Interviewer: The target is ribonucleoside-diphosphate reductase from Afipia, possibly just one domain of it: MTRQRLPNRRFNETFEFQHAGVNFTASYGRDDGGKIKELFLSGGKAGSVIEAMMSDASTSISIALQSGVKPHELAHSMVRNPDGQPASPLGVVLDDMVMG

The starting nanobody, numbered sequentially along its chain, is: EVQLVESGGGLVEAGGSLRLSCVASGLTVDDYSMAWFRQVPGQEREFVSHIDARLGNTYYADSVKGRFTISRDNAKNAMYLQMNELKPDDTAVYYCAAARGILVPRGDPNRYDFWGQGTQVTVSS

Co-folded model of the target and the binder:
């Protein structure tokens, strides 16, 4: 049986992924129309500068999304490796949002 | 229309190896997170392995870690599962599955949109 039509993203999902050998966890917050407006991203050593920077970046991205900035605008501004892949876990998340 | 076609299953003695292939049409494997699941009659489908869209990070169930290797060949539009040191407990129908997106909740069959027909792997003692 072929699956029935599903939305591109499911509500309240938590995603585990690796980037550069480090484990991360991401979750998206959505508005009533299903649009992603909030990002929760964690990973790295507890209490580290990297963890703090990721938390601050997630908050900044959330504010941007809530202010009408589109995910593709953010994704285009992220740092990329020479092969075009995202250089950071934030870039991975934003590319995922753009894919839908 | 998306189609996923598995092949490479068969009968093998314990300790042996098999390589499963999943050839896709109607989608580009690099744009999809892809996975192998397996199923024994009367049981739920069990997560085996997963490879992320684009990045190609790989993930494995604890029961197969170190023995199985998932890989992708973008030129052939295919995904593979190399299965080494096979055990009778690995006997099952193996399915390939695909989901759009880099981040997919792994291990839940309902999160994958497209499925192959399955290929039987039988490991004799």
């Amino acid at each position: 049986m072929t699956r029935q039509r599903l939305p591109n993203r499911r509500f309240n999902e938590t995603f585990e992924f690796q980037h550069a050998g480090v484990n991360f966890t991401a979750s998206y917050g959505r508005d009533d129309g299903g649009k992603i407006k909030e990002l929760f991203l964690s990973g790295g050593k507890a209490g580290s500068v990297i963890e703090a920077m990721m938390s601050d970046a997630s908050t900044s991205i959330s504010i941007a999304l809530q202010s009408g900035v589109k995910p593709h605008e953010l994704a285009h501004s992220m740092v990329r490796n020479p092969d075009g892949q995202p250089a950071s876990p934030l870039g991975v998340v934003l590319d995922d949002m753009v894919m839908g | 229309e998306v189609q996923l076609v598995e092949s490479g299953g068969g009968l093998v003695e314990a300790g042996g190896s098999l390589r499963l292939s999943c050839v896709a049409s109607g989608l580009t494997v690099d744009d999809y997170s892809m996975a192998w699941f397996r199923q024994v009659p009367g049981q739920e489908r069990e997560f085996v392995s997963h490879i992320d869209a684009r990045l190609g990070n790989t993930y494995y169930a604890d029961s197969v870690k170190g023995r199985f290797t998932i890989s992708r060949d973008n030129a052939k539009n295919a995904m593979y599962l190399q299965m080494n040191e096979l055990k009778p407990d690995d006997t099952a129908v193996y399915y390939c599955a695909a989901a759009r997106g880099i981040l997919v909740p792994r291990g839940d069959p309902n999160r994958y949109d497209f499925w192959g027909q399955g290929t039987q792997v039988t490991v004799s003692s």

Designer: All structures and changes in binding here are computer predictions, not laboratory measurements.

Interviewer: What comes of changing the binder's arginine 106 to phenylalanine, in CDR3?

Designer: A large predicted loss. Arg106 lies against Glu16 on a target strand, forming a salt bridge and hydrogen-bonding to its backbone. Phenylalanine can form neither bond, which may be why the design finds no reliable binding position.

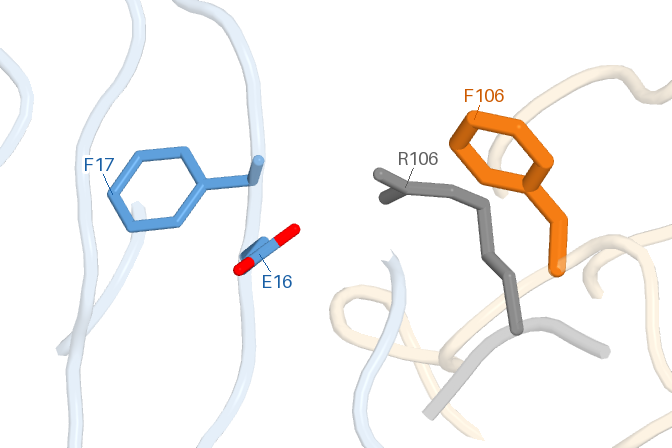
Arginine 106 to phenylalanine near target Glu16 and Phe17, with the old side chain gray, the new one orange and target residues blue. Throughout, dashed lines are the polar contacts of just the one model drawn; the text counts only contacts that most of the models share.

Interviewer: And asparagine 57 to aspartate, in CDR2?

Designer: That is a much poorer predicted binder. Asn57 rests on the target's Gln18 and hydrogen-bonds to its backbone, while the aspartate design has no dependable placement. Aspartate is similar in shape, so its negative charge or its lack of a hydrogen-bond donor is the likely trouble.

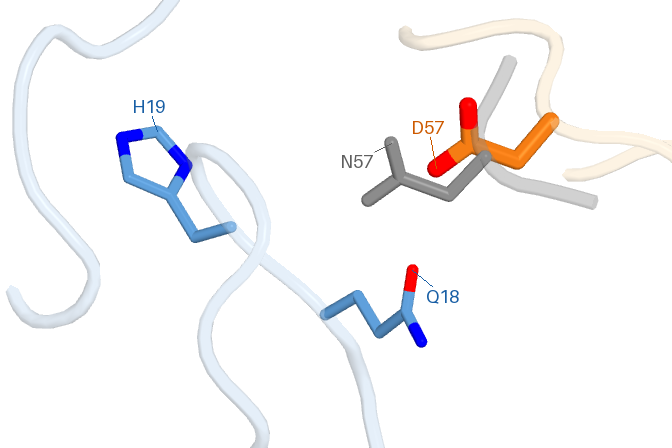
Asparagine 57 to aspartate, beside target Gln18 and His19.

Interviewer: What about tyrosine 59 to histidine, in the same loop?

Designer: The predicted loss is large, and the complex becomes uncertain. Tyr59 also touches the target's Gln18 and bonds to its backbone. Histidine can make hydrogen bonds, but it is shorter and may not reach.

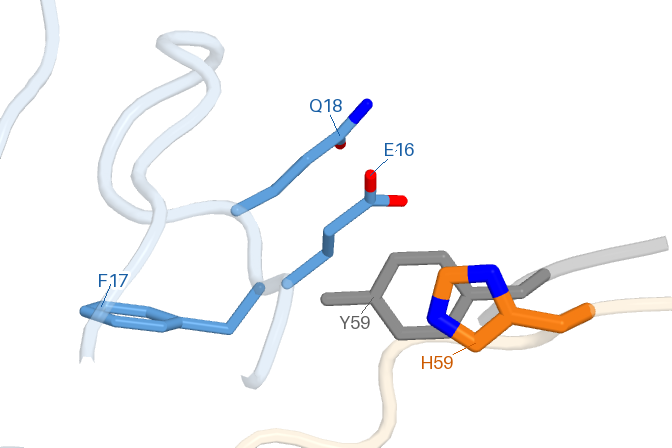
Tyrosine 59 to histidine, with target Glu16, Phe17 and Gln18.

Interviewer: How do glycine 107 to arginine and asparagine 110 to aspartate fare together?

Designer: Predicted binding is essentially unchanged, so the starting design remains the incumbent. Neither CDR3 position holds a steady contact with the target before or after, and the added charges seem to find no lasting partner there.

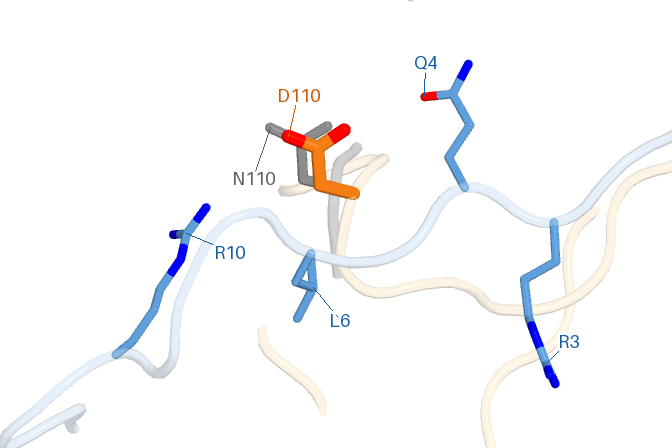
Asparagine 110 to aspartate, with target Arg3, Gln4, Leu6 and Arg10.

Interviewer: Back in CDR2, what does arginine 54 to methionine do?

Designer: It brings a large predicted loss. Arg54 lies against the target's helical Met99, and its backbone bonds to Gln85 in a target loop. Methionine could in principle keep both contacts, yet no convincing complex emerges. Arginine's charge or reach may matter, but the contacts don't settle it.

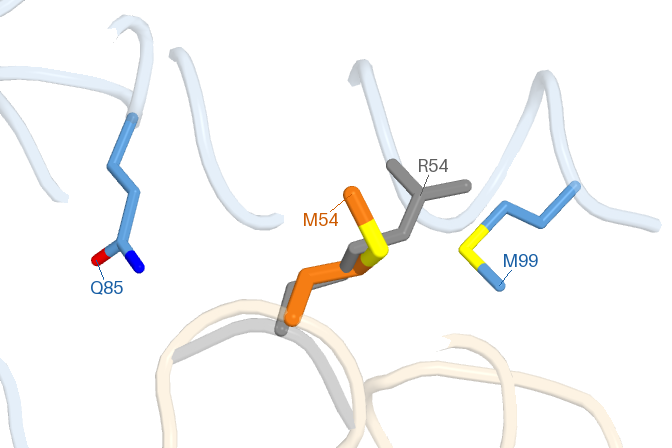
Arginine 54 to methionine, near target Gln85 and Met99.

Interviewer: Suppose arginine 54 to methionine comes with tyrosine 59 to tryptophan?

Designer: The pair makes a far poorer predicted binder. With no reliable placement, the old contacts with the target's Gln85, Met99 and Gln18 have no clear successors. Methionine alone already does this, so we learn little about tryptophan.

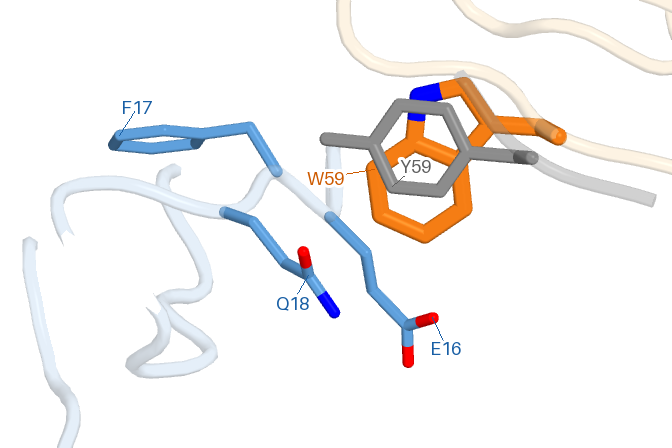
Tyrosine 59 to tryptophan, with target Glu16, Phe17 and Gln18.

Interviewer: What happens with arginine 106 to leucine?

Designer: Another large predicted loss, again without a settled complex. Leucine is smaller than phenylalanine but equally unable to bond with the target's Glu16. That points to the missing arginine more than to the ring's bulk.

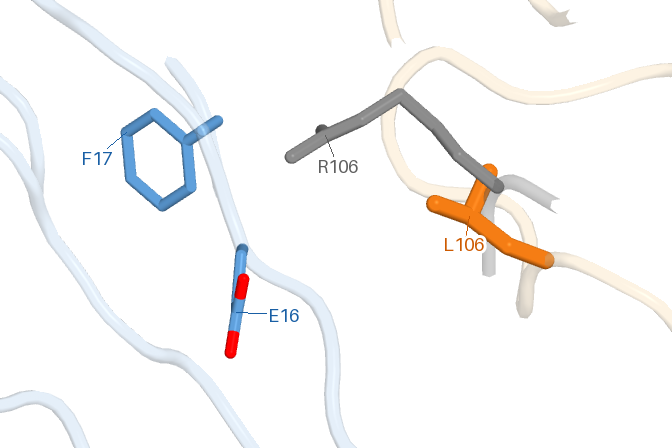
Arginine 106 to leucine, beside target Glu16 and Phe17.

Interviewer: And leucine 55 to isoleucine, in CDR2?

Designer: This is a predicted gain, and the design becomes the incumbent. Leu55 touches the target's Gln85 and Val92, whereas Ile55 keeps only Val92. Branching nearer the backbone may suit that hydrophobic spot on the helix, though the contacts alone don't explain the gain.

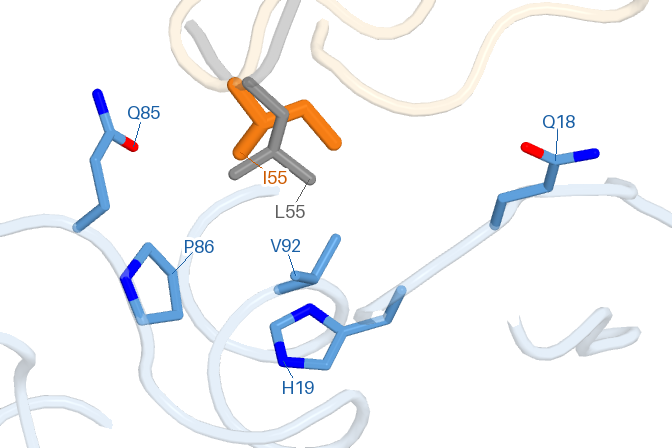
Leucine 55 to isoleucine, among target Gln18, His19, Gln85, Pro86 and Val92.

Interviewer: With Ile55 in place, what about glycine 107 to arginine plus asparagine 110 to aspartate?

Designer: The prediction stays about level, and the incumbent stands. Neither position engages the target steadily, before or after. The binder's Ala53 now touches the target's Met99, to no evident benefit.

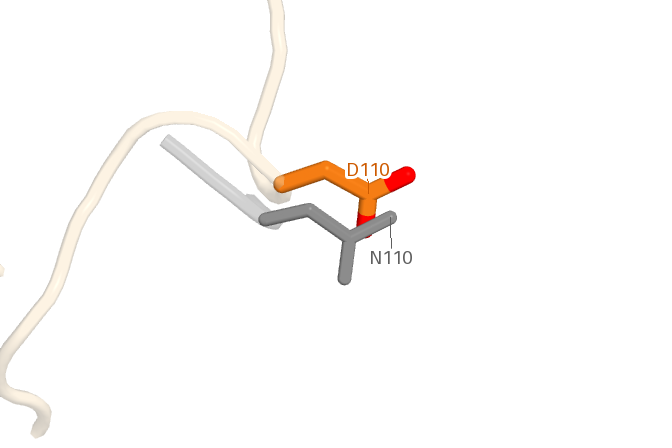
Asparagine 110 to aspartate, with no target residue near enough to draw.

Interviewer: What if arginine 106 to phenylalanine is paired with asparagine 110 to aspartate?

Designer: That design is a much poorer predicted binder and has no trustworthy placement. In the incumbent, Arg106 keeps just its hydrogen bond to the backbone of the target's Glu16, and Asn110 makes no steady contact. Aspartate evidently cannot make up for removing the arginine.

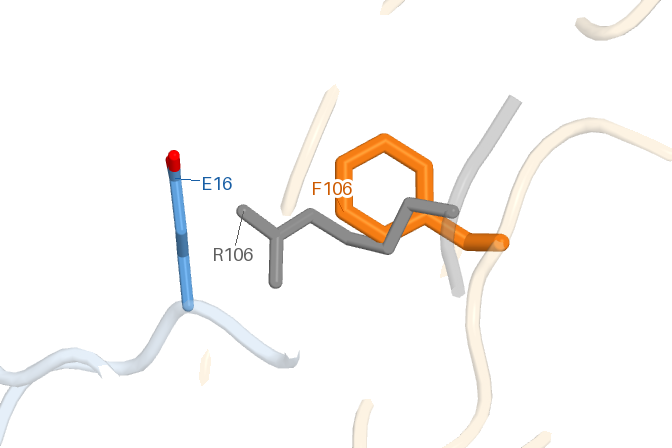
Arginine 106 to phenylalanine, next to target Glu16.

Interviewer: And arginine 106 to phenylalanine with glycine 107 to arginine?

Designer: Together they give a predicted gain, and both go into the incumbent. The hydrogen bond from position 106 disappears and Phe106 only grazes the target's Glu16, but Arg107 forms a salt bridge with that glutamate, where glycine had no steady contact. The binder's Pro105 also picks up the target's Glu13, and its Arg111 lies against the target's Arg10 despite their like charges.

The arginine's job seems to have moved one position along. Arg107 makes no such bridge in the designs that retain Arg106 and carry Asp110, so the credit belongs to the pair.

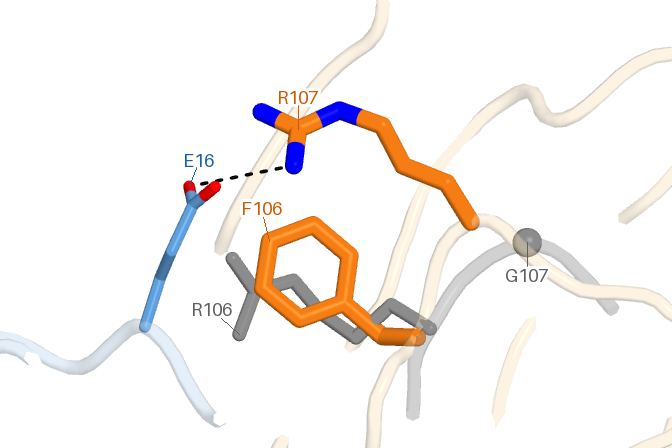
Arginine 106 to phenylalanine and glycine 107 to arginine, with target Glu16.

Interviewer: Over in CDR1, how does valine 29 to phenylalanine do?

Designer: It makes a better predicted binder and is carried forward. Neither side chain touches the target steadily, so the contacts offer no explanation. The larger ring might brace the nanobody's own loops, but that is conjecture.

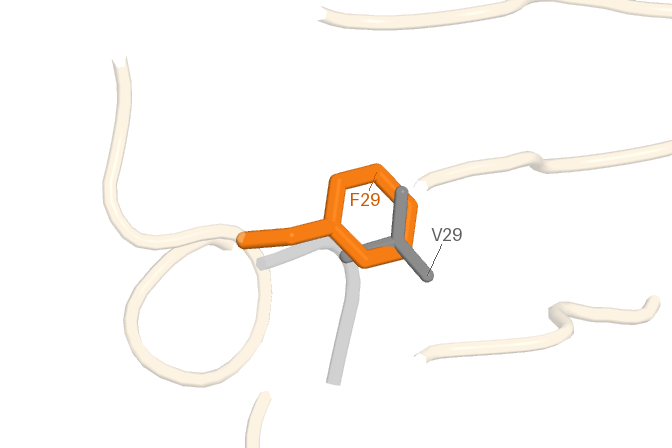
Valine 29 to phenylalanine, with no target residue within drawing range.

Interviewer: What about proline 105 to histidine, in CDR3?

Designer: The predicted loss is large. Pro105 sits against the target's Glu13 and Phe15, and with histidine the binder has no assured position. Proline's compact ring probably both fits that surface and holds the loop in shape.

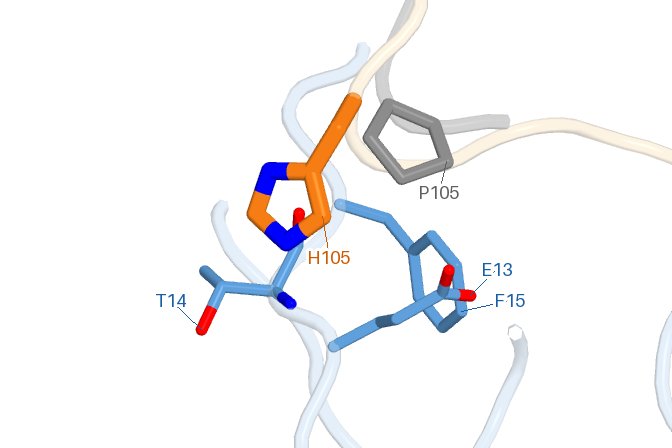
Proline 105 to histidine, laid onto the earlier design's pose, with target Glu13, Thr14 and Phe15.

Interviewer: And arginine 107 to phenylalanine?

Designer: A far poorer predicted binder results, with no dependable complex. Phenylalanine cannot keep Arg107's salt bridge to the target's Glu16. Every design lacking arginine at both 106 and 107 suffers this way, which suggests the glutamate needs an arginine nearby.

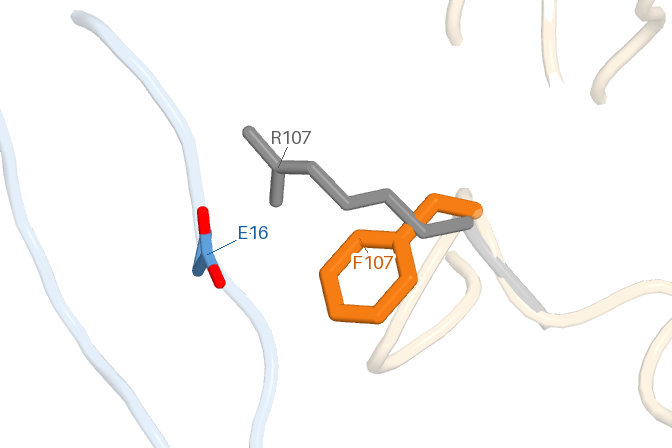
Arginine 107 to phenylalanine, overlaid on the earlier design's pose beside target Glu16.

Interviewer: What does tyrosine 59 to tryptophan do by itself, on this incumbent?

Designer: It gives a predicted loss, though a milder one. Tryptophan keeps tyrosine's contact with the target's Phe17 and Gln18 and adds Glu16, but gives up the hydrogen bond to Gln18's backbone. The binder's Asn57 gains contact with Gln18, while its Phe106 comes away from Glu16. Broader coverage apparently doesn't repay the lost bond.

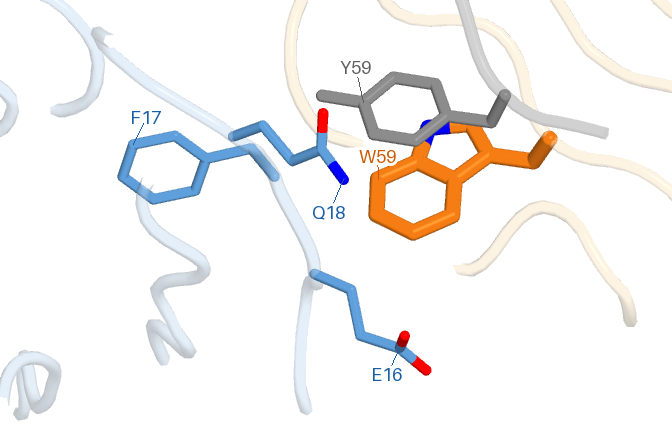
Tyrosine 59 to tryptophan, alongside target Glu16, Phe17 and Gln18.

Interviewer: How about tyrosine 59 to aspartate, with tyrosine 112 to histidine in CDR3?

Designer: They bring a large predicted loss and leave the placement unresolved. Tyr112 has no steady target contact, whereas Tyr59 covers the target's Phe17 and Gln18 and bonds to the strand's backbone. Short, charged aspartate is the likelier cause, but neither replacement is seen alone.

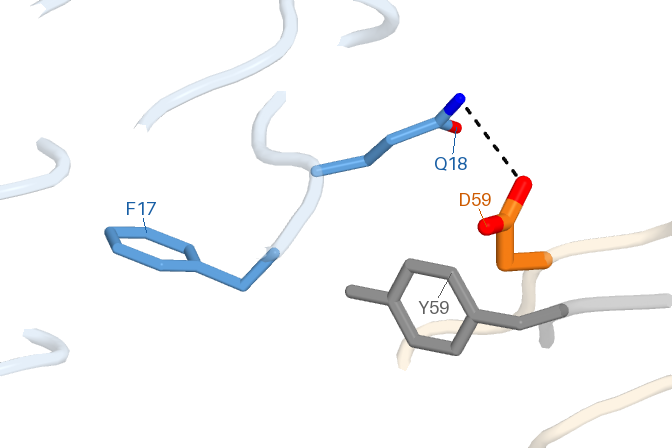
Tyrosine 59 to aspartate, near target Phe17 and Gln18.

Interviewer: And leucine 103 to valine, in CDR3?

Designer: The design is a much poorer predicted binder, with no credible docked position. Leu103 nestles between the target's strand residues Phe15 and Phe17 and its helical Val93 and Asp96, with a backbone hydrogen bond to Asp96. Valine is also hydrophobic, but probably too short to fill that space.

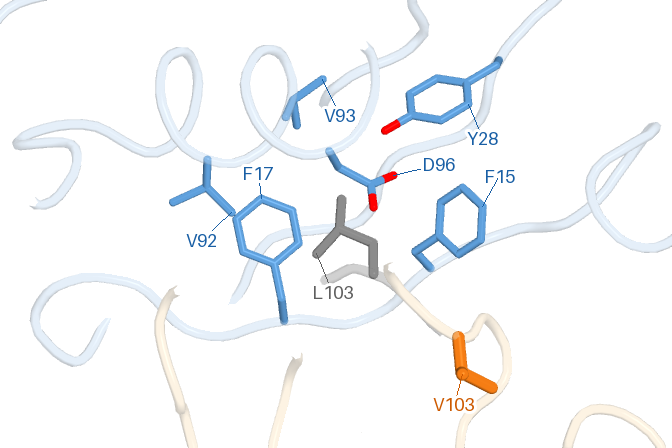
Leucine 103 to valine, set on the earlier design's pose, among target Phe15, Phe17, Tyr28, Val92, Val93 and Asp96.

Interviewer: Which design comes out best overall?

Designer: The one carrying Phe29, Ile55, Phe106 and Arg107. It is a far better predicted binder than the start, although its modelled interface is only moderately certain. Its sequence is: EVQLVESGGGLVEAGGSLRLSCVASGLTFDDYSMAWFRQVPGQEREFVSHIDARIGNTYYADSVKGRFTISRDNAKNAMYLQMNELKPDDTAVYYCAAARGILVPFRDPNRYDFWGQGTQVTVSS

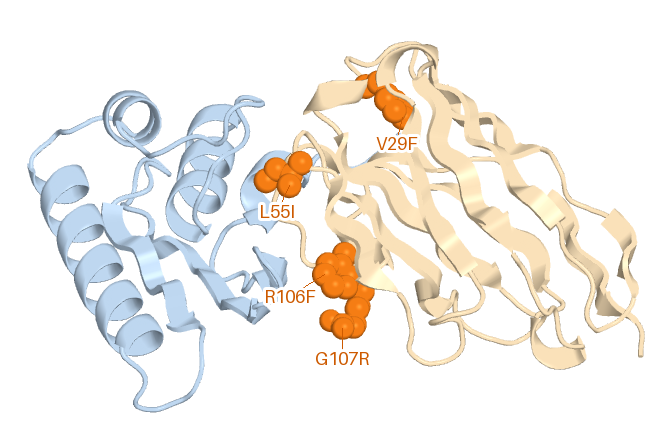
The whole final complex, with the target pale blue, the binder pale orange and the side chains that differ from the start as orange spheres.

Interviewer: So what does this target want from a binder?

Designer: The predictions favor hydrophobic side chains of the right shape against its helix and neighboring strand. That means leucine at binder position 103, reaching Phe15, Phe17 and Val93, isoleucine at 55 on Val92, and proline at 105 by Glu13 and Phe15. The binder's Ile102 adds contact with Asp95, Asp96 and Met99, though no replacement probes it.

Along the strand, they favor polar partners: Asn57 and Tyr59 bonding to the backbone of the target's Gln18, and an arginine for its Glu16, best at 107 with phenylalanine at 106. Arg54 is worth keeping by the target's Gln85 and Met99, and Phe29 helps without steady target contact. Binder Arg100 and Arg111 also bond to the target, at the Met99 backbone and Glu13 respectively, but their importance is untested.

The predictions argue against leaving Glu16 without an arginine, shortening Leu103, or putting methionine at 54, aspartate at 57 or histidine at 105. They also argue against trading Tyr59's hydrogen bond for a larger ring or a shorter side chain.